# Antibody Fv edits against a CRISPR-associated protein

The target is a CRISPR-associated protein from the Bacteroidota/Chlorobiota group.

Target sequence: MLLNLSNHPSSSWPEKQIQEANRLFGDIRDMPFPHIDPEASEEDIQRLSEVYKEDILAMRPQAVHIMGELTFCFQLVFKLRQVGIPCLASTTHRTTEDLPNGTKISKFEFVRFRKYDL

Starting Fv, with heavy (HC) and light (LC) chains each numbered sequentially: VH: EVQLVESGGGLVQPGRSLRLSCTASGFLRNIKYISWVRQAPGKGLEWVAEIISFFAGIHTEYAESVKGRFTISRDDSKSIVYLQMNSLRTEDTALYYCTRLTYYTDEEEGRYSYGMDVWGKGTTVTVSS VL: DIQMTQSPSSVSASVGDRVTITCRASQSVIHFVNWYQQKPGKAPKLLIYAASRLHSGVPSRFSGSGSGTDFTLTISSLQPEDFASYFCQQTVTQRVTFGGGTKVEME

The two are predicted to dock like this:
Amino acid sequence: MLLNLSNHPSSSWPEKQIQEANRLFGDIRDMPFPHIDPEASEEDIQRLSEVYKEDILAMRPQAVHIMGELTFCFQLVFKLRQVGIPCLASTTHRTTEDLPNGTKISKFEFVRFRKYDL
Amino acid sequence: EVQLVESGGGLVQPGRSLRLSCTASGFLRNIKYISWVRQAPGKGLEWVAEIISFFAGIHTEYAESVKGRFTISRDDSKSIVYLQMNSLRTEDTALYYCTRLTYYTDEEEGRYSYGMDVWGKGTTVTVSS
Amino acid sequence: DIQMTQSPSSVSASVGDRVTITCRASQSVIHFVNWYQQKPGKAPKLLIYAASRLHSGVPSRFSGSGSGTDFTLTISSLQPEDFASYFCQQTVTQRVTFGGGTKVEME
Repeated sequence: MLLNLSNHPSSSWPEKQIQEANRLFGDIRDMPFPHIDPEASEEDIQRLSEVYKEDILAMRPQAVHIMGELTFCFQLVFKLRQVGIPCLASTTHRTTEDLPNGTKISKFEFVRFRKYDL
Repeated sequence: EVQLVESGGGLVQPGRSLRLSCTASGFLRNIKYISWVRQAPGKGLEWVAEIISFFAGIHTEYAESVKGRFTISRDDSKSIVYLQMNSLRTEDTALYYCTRLTYYTDEEEGRYSYGMDVWGKGTTVTVSS
Repeated sequence: DIQMTQSPSSVSASVGDRVTITCRASQSVIHFVNWYQQKPGKAPKLLIYAASRLHSGVPSRFSGSGSGTDFTLTISSLQPEDFASYFCQQTVTQRVTFGGGTKVEME
């Protein structure tokens, strides 16, 4: 099972991304990404990441997909990797498209899962 | 030290309902994982259900043999976990244990694991005519 | 669900014997195997976690080994208090499963 800790629940994932997760990990479960208070101290982030490490261990995941607020994700990935839990992010192709009204939009296509590795 | 005590077992007829209770000696909010495991007379151990308290919510899981008939729940204010057993069958006859699951980490090996380190004495459920 | 096939179902042994119990998983469970001891009329007691790690207070005559699908519990020199039933368990998934058990009896 892949545990998805991101701002994008798996129900919103492109079919290609869902198929790749199912192929690698069997199924997907979502864990709501926490709100990170912009005024939170480094100590607050440490405590919250410890709480989430314990919650993630409870789910017994094969791997964790983690994308969100950088300082929390950094702390959590560090803690999970210390106990042998693989952590991943998604990679995308970004393309820019010009609309007839002169605005620009970006389109993102899922490419692969990439490990948080050293 | 955490202690778990089961209650609510008894003799019931097939198709009836029964509710088991698991009382924790400390604050249940400090216990993330509680499971029910049953043992039929002269048989092995069978996991039944689990309730997990996350920071972000509650998760439950059930053995296929009881899914749709049994419901696990918790009341942290009373330090009790419940197992509501509906549509009971003769094959549900067993000694029902309440257990705590604990995780173990080994940072030297980069490993983690789980074990059921606290068990109650069990409560007997007999389903017969 | 992952099936855990435990063998033998029973073994007769004497004090001082080396006893070996095996457990086979229907698919890889990596190192997520526990072993429990259960004496008659008592609740199970955790012996081994992570395939090979002794739980606190467990005598060193107990050892576990294996990874993937094949696992072994060994009692190096059987003591009178070791006559009991033993169960393996996988915890790689949330829907944990136990082996059928092995009864270790006095010869």

All structures and outcomes here come from computational prediction, and none has been measured in an assay.

## HC serine 53 to arginine

Changing HC serine 53 to arginine is predicted to be neutral. In CDR-H2, the serine only grazes target Asp55, and the arginine finds no lasting partner despite that nearby negative charge. The starting design remains the template, the best design so far on which each mutant is built.

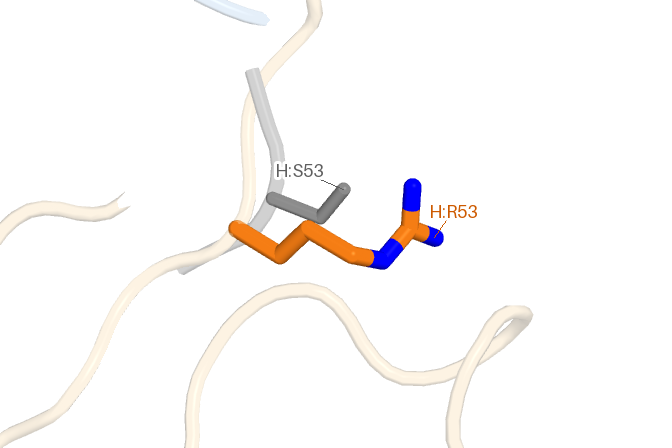
HC serine 53 to arginine, with the old side chain gray and the new one orange; target residues, blue in close-ups, are too distant to appear here. Each close-up shows one of several predicted models, with close polar atoms joined by dashes; the text goes by what most predictions agree on, which may be fewer bonds.

## HC threonine 105 to methionine

The mutant with HC threonine 105 to methionine is expected to be a weaker binder. The threonine, in CDR-H3, rests against target Val83. The methionine cannot be placed with confidence, so its contacts offer no explanation for the loss. The template keeps HC Thr105.

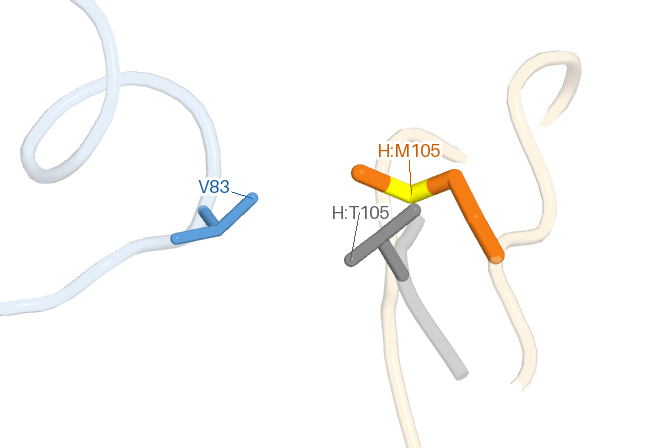
HC threonine 105 to methionine, beside target Val83.

## HC tyrosine 114 to isoleucine

Editing HC tyrosine 114 to isoleucine is computed to be favorable. This CDR-H3 tyrosine lies against target Leu57 and Arg60 and hydrogen-bonds to the Leu57 backbone, whereas isoleucine keeps only the Arg60 packing. Nearby, HC Tyr112 trades its packing on target Val83 for Arg60, and LC Gln94 gains contact with target Met59. A smaller hydrophobic side chain may let its neighbors settle well enough to outweigh the lost hydrogen bond. This mutant becomes the template.

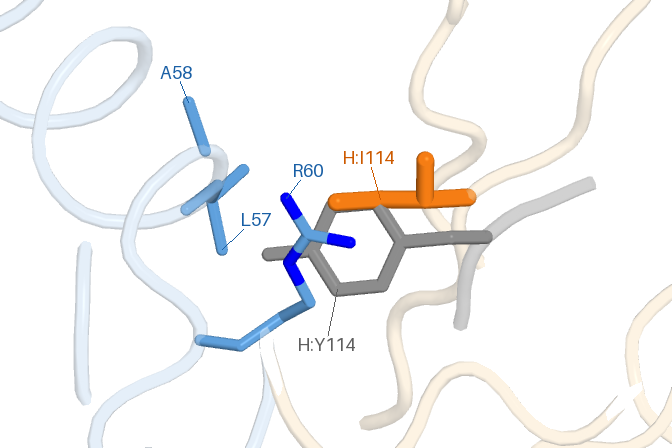
HC tyrosine 114 to isoleucine, with target Leu57, Ala58 and Arg60.

## HC isoleucine 114 to glycine

Taking HC isoleucine 114 to glycine is expected to hurt. With no side chain, the position loses its hold on target Arg60. LC Gln94 also comes away from target Met59 and Arg60, and HC Phe55 from target Leu48, although HC Tyr112 gains a hydrogen bond to the target Pro61 backbone. Some bulk seems necessary here to support the surrounding packing, and glycine may also loosen the loop. HC Ile114 stays.

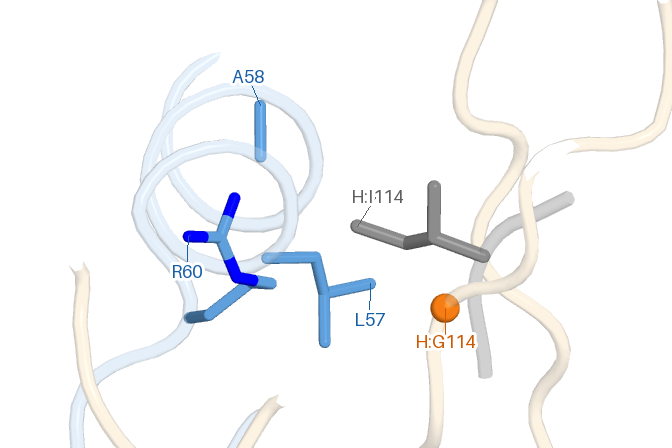
HC isoleucine 114 to glycine, near target Leu57, Ala58 and Arg60.

## HC arginine 111 to tyrosine

Little change is predicted for HC arginine 111 to tyrosine. The arginine, in CDR-H3, only brushes target Gln82 and Val83, and the tyrosine touches these and Gly84 just as lightly. Elsewhere, HC Phe55 loses its packing against target Leu48. The ring apparently finds no surface to bury itself against, and the template is unchanged.

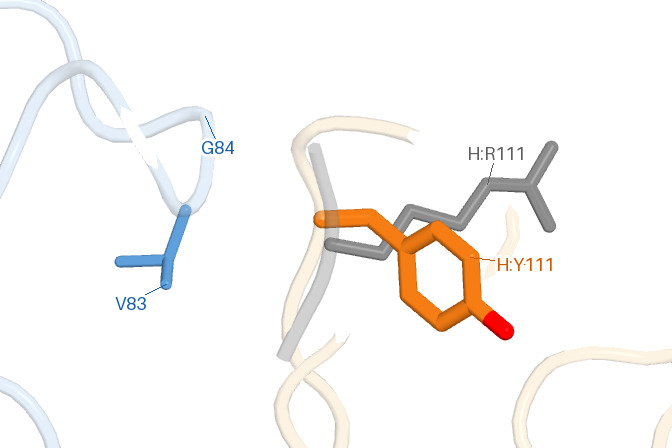
HC arginine 111 to tyrosine, next to target Val83 and Gly84.

## HC phenylalanine 55 to arginine

With HC phenylalanine 55 to arginine, the Fv is expected to be a stronger binder. Both residues pack from CDR-H2 against target Leu48, Val51 and Tyr52, and both hydrogen-bond through their backbone to target Asp55. The aliphatic stem of arginine can evidently stand in for the ring, and no new salt bridge appears.

The differences lie nearby: HC Tyr33 gains a hydrogen bond to target Asp55, HC Ile52 meets target Met59, and HC Ala56 meets target Pro32. The benefit may therefore come from how the neighboring residues are seated. The edit is carried forward.

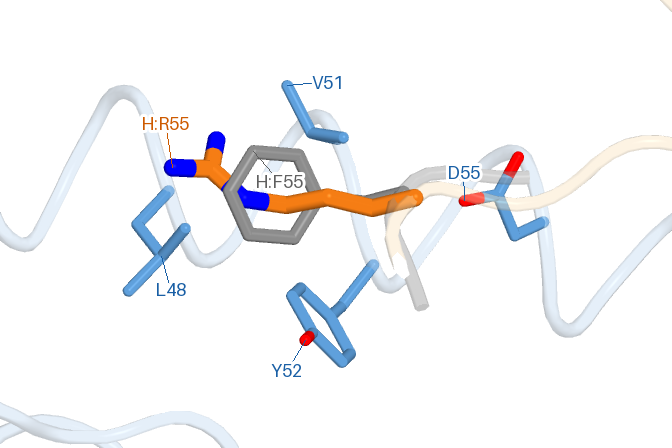
HC phenylalanine 55 to arginine, with target Leu48, Val51, Tyr52 and Asp55.

## HC tyrosine 103 to isoleucine

The edit of HC tyrosine 103 to isoleucine is predicted to be beneficial. In CDR-H3, the tyrosine packs against target Glu54 and Leu57 and hydrogen-bonds to Glu54. Isoleucine gives up that bond but extends the packing to target Ala58. HC Ile114 also reaches Ala58, HC Glu107 meets target Val83, and HC Tyr33 now bonds to the side chain of target Glu54 instead of its backbone. A compact, branched residue probably fits this face of the helix more closely. HC Ile103 joins the template.

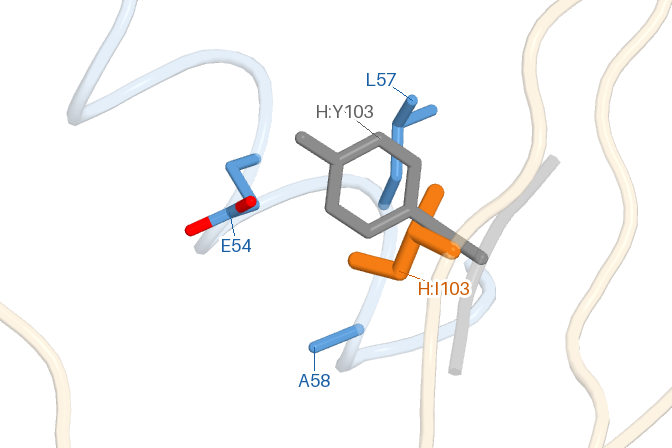
HC tyrosine 103 to isoleucine, facing target Glu54, Leu57 and Ala58.

## HC phenylalanine 54 to leucine and arginine 111 to isoleucine

Together, HC phenylalanine 54 to leucine and HC arginine 111 to isoleucine are computed to make little difference. In CDR-H2, the leucine keeps the ring's contact with target Asp55 and exchanges target Met31 for Met59. HC Ile111 stays at the fringe of target Gln82 and Val83. HC Tyr33 loses its hydrogen bonds to target Glu54 and the Asp55 backbone, and HC Ile52 leaves target Met59. The contacts seem to be rearranged without net gain, and this mutant is set aside.

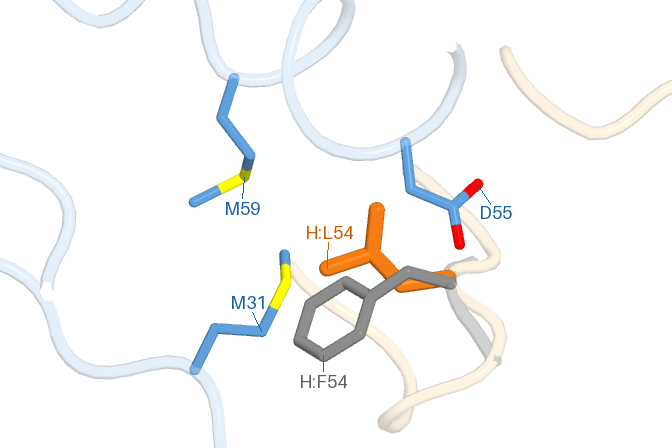
HC phenylalanine 54 to leucine, among target Met31, Asp55 and Met59.

## HC tyrosine 33 to isoleucine and phenylalanine 54 to leucine

Combining HC tyrosine 33 to isoleucine with HC phenylalanine 54 to leucine is expected to help. The CDR-H1 tyrosine hydrogen-bonds to target Glu54 and Asp55 and packs against Glu54 and Ala58, while isoleucine retains only Ala58. HC Leu54 again keeps target Asp55 and swaps Met31 for Met59.

Around them, HC Lys32 trades a salt bridge with target Glu54 for packing against Glu54 and Ala58, and HC Tyr112 gains a main-chain hydrogen bond with target Val83. HC Ile52 and His59 lose their packing against target Met59 and Arg29, respectively. Since the previous pair also contains the leucine, HC Ile33 is the likelier contributor, but neither edit is tested alone. Both enter the template.

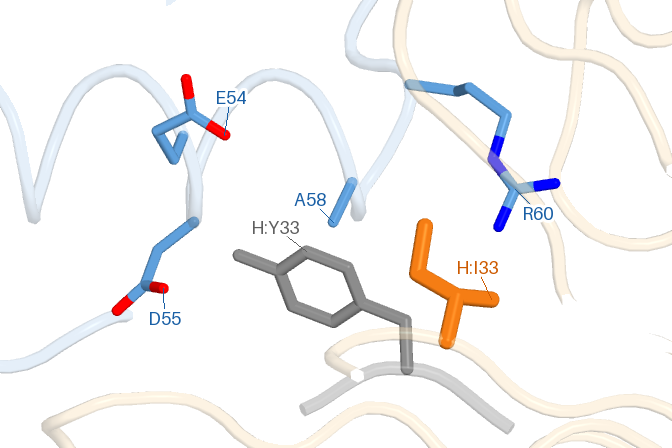
HC tyrosine 33 to isoleucine, with target Glu54, Asp55, Ala58 and Arg60.

## HC glutamate 50 to serine

A neutral result is predicted for HC glutamate 50 to serine. The CDR-H2 glutamate forms a salt bridge with target Arg60, whereas the short serine makes no stable target contact. The main-chain bond between HC Tyr112 and target Val83 also goes. The salt bridge may contribute little overall, since pairing charges carries the cost of stripping water from them. The template retains HC Glu50.

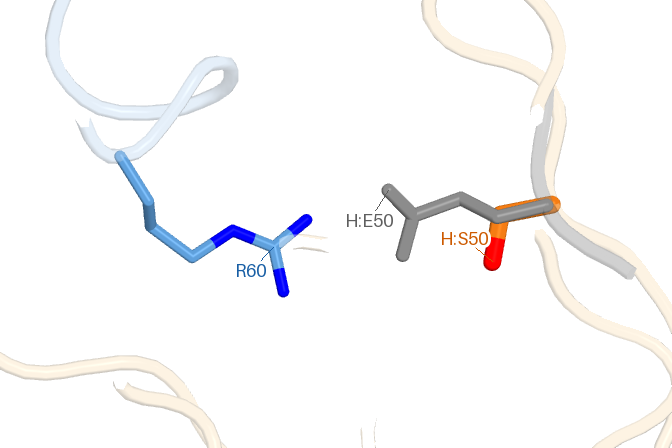
HC glutamate 50 to serine, opposite target Arg60.

## HC glutamate 107 to proline

Switching HC glutamate 107 to proline is expected to neither help nor hurt. This CDR-H3 glutamate makes a salt bridge with target Lys53 and leans on target Gln82, while proline merely skims Gln82. The charge pair may be worth little, or a stiffer loop may offset its loss. The proline is not adopted.

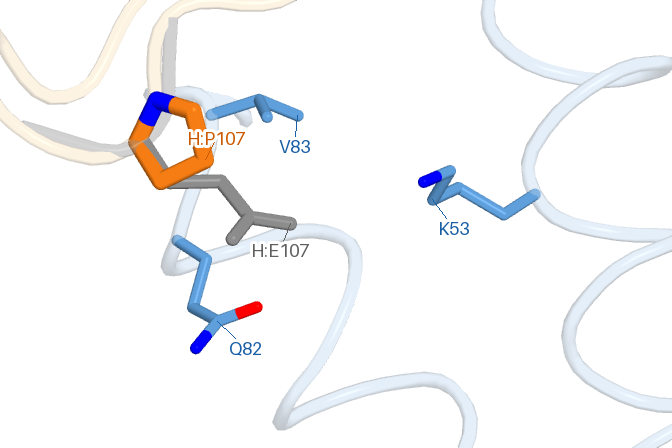
HC glutamate 107 to proline, near target Lys53, Gln82 and Val83.

## HC arginine 111 to isoleucine

On its own, HC arginine 111 to isoleucine is computed to be neutral. The arginine's faint contact with target Gln82, Val83 and Gly84 gives way to equally faint contact with Gln82 and Val83. HC Tyr112 loses its packing against target Arg60 and its main-chain bond with Val83, at no evident cost. The template stays as it is.

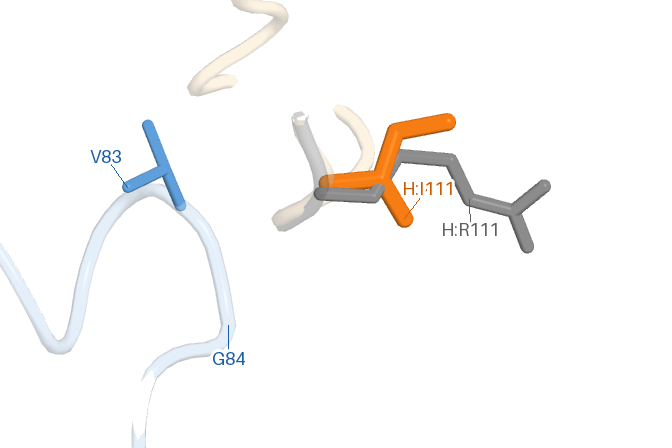
HC arginine 111 to isoleucine, beside target Val83 and Gly84.

## HC arginine 111 to phenylalanine and tyrosine 112 to phenylalanine

The mutant carrying HC arginine 111 to phenylalanine and HC tyrosine 112 to phenylalanine is expected to bind about as well as the template. HC Phe111 remains peripheral. HC Phe112 reproduces the tyrosine's packing against target Leu57, Arg60 and Ile85 and its main-chain bond with Val83, which suggests that the hydroxyl is dispensable. Target Arg29 gains packing from HC His59 and a hydrogen bond from LC Gln94, without a clear benefit. Neither edit is kept.

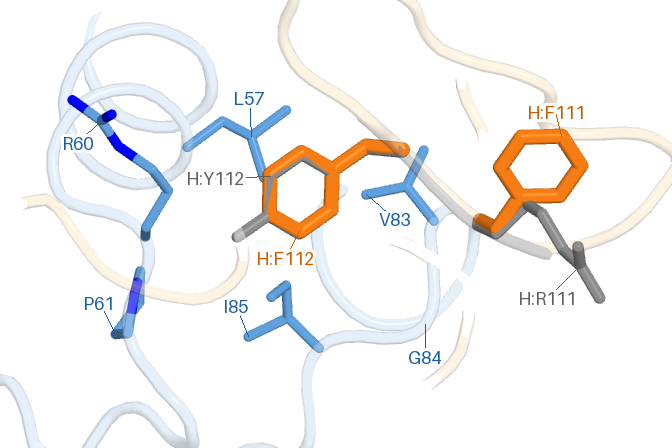
HC arginine 111 to phenylalanine and tyrosine 112 to phenylalanine, with target Leu57, Arg60, Pro61, Val83, Gly84 and Ile85.

## HC arginine 111 to phenylalanine

As a single edit, HC arginine 111 to phenylalanine leaves predicted binding about the same. Like the arginine, the ring hardly reaches target Gln82 and Val83. HC Glu107 gains packing against target Val83, while HC Gly110 loses its main-chain hydrogen bond with target Gly84, and these shifts may cancel. The template keeps its arginine.

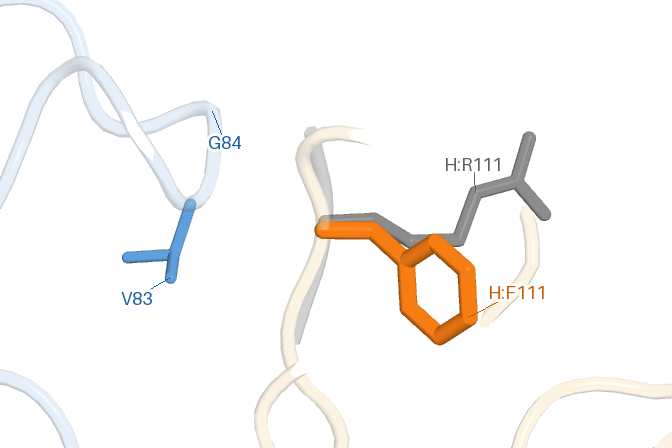
HC arginine 111 to phenylalanine, next to target Val83 and Gly84.

## HC arginine 111 to tryptophan

Changing HC arginine 111 to tryptophan is predicted to be neutral. Even this large ring makes only glancing contact with target Gln82 and Val83, and the bond between HC Gly110 and target Gly84 is again lost. Side chains here probably lie mostly outside the interface, which would explain why charged, aliphatic and aromatic residues fare alike. The edit is not carried forward.

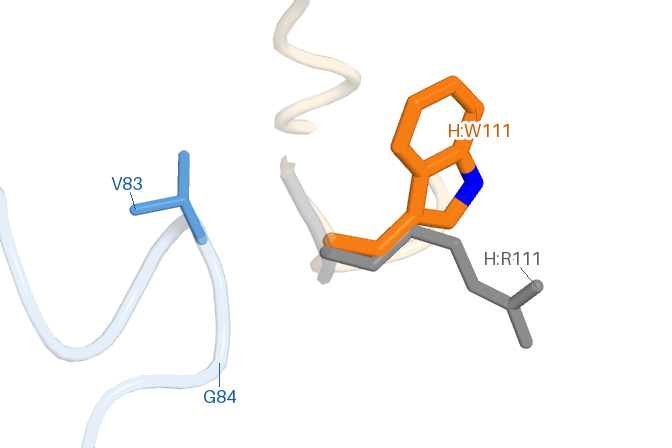
HC arginine 111 to tryptophan, near target Val83 and Gly84.

## The final design and what the target favors

The best design is the last template, which differs from the start by HC Ile33, Leu54, Arg55, Ile103 and Ile114. It is expected to be a far stronger binder than the starting Fv, and its interface is modelled with confidence.

Final sequence: VH: EVQLVESGGGLVQPGRSLRLSCTASGFLRNIKIISWVRQAPGKGLEWVAEIISLRAGIHTEYAESVKGRFTISRDDSKSIVYLQMNSLRTEDTALYYCTRLTIYTDEEEGRYSIGMDVWGKGTTVTVSS VL: DIQMTQSPSSVSASVGDRVTITCRASQSVIHFVNWYQQKPGKAPKLLIYAASRLHSGVPSRFSGSGSGTDFTLTISSLQPEDFASYFCQQTVTQRVTFGGGTKVEME

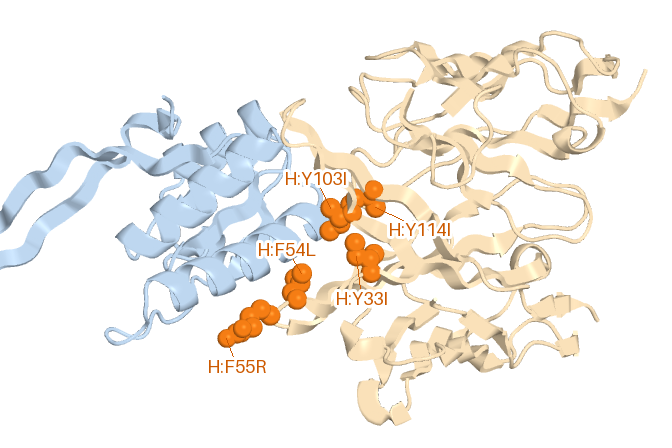
The whole final complex, with the target pale blue, the binder pale orange and the side chains that differ from the start as orange spheres.

The predictions favor medium-sized hydrophobic side chains around target Leu57, Ala58 and the adjoining Arg60. Isoleucine does better than tyrosine at HC 103 and 114, even at the cost of hydrogen bonds, and HC Ile33 is favorable in combination with HC Leu54. HC 55 appears to suit a long side chain lying along target Val51 and Tyr52, with arginine preferred to phenylalanine.

At HC 112, either tyrosine or phenylalanine covers target Leu57, Arg60 and Ile85, while HC Thr105 rests on target Val83 and LC Gln94 on target Met59 and Arg60. Salt bridges link HC Lys32 to target Asp55 and HC Glu61 to target Arg29, though no edit tests them. Those made by HC Glu50 and Glu107 can each be lost with little predicted effect, and HC 111 tolerates every residue tried without gaining from any.

The predictions argue against glycine at HC 114, methionine at HC 105, and keeping a bulky tyrosine at HC 103 or 114 just for its hydrogen bond.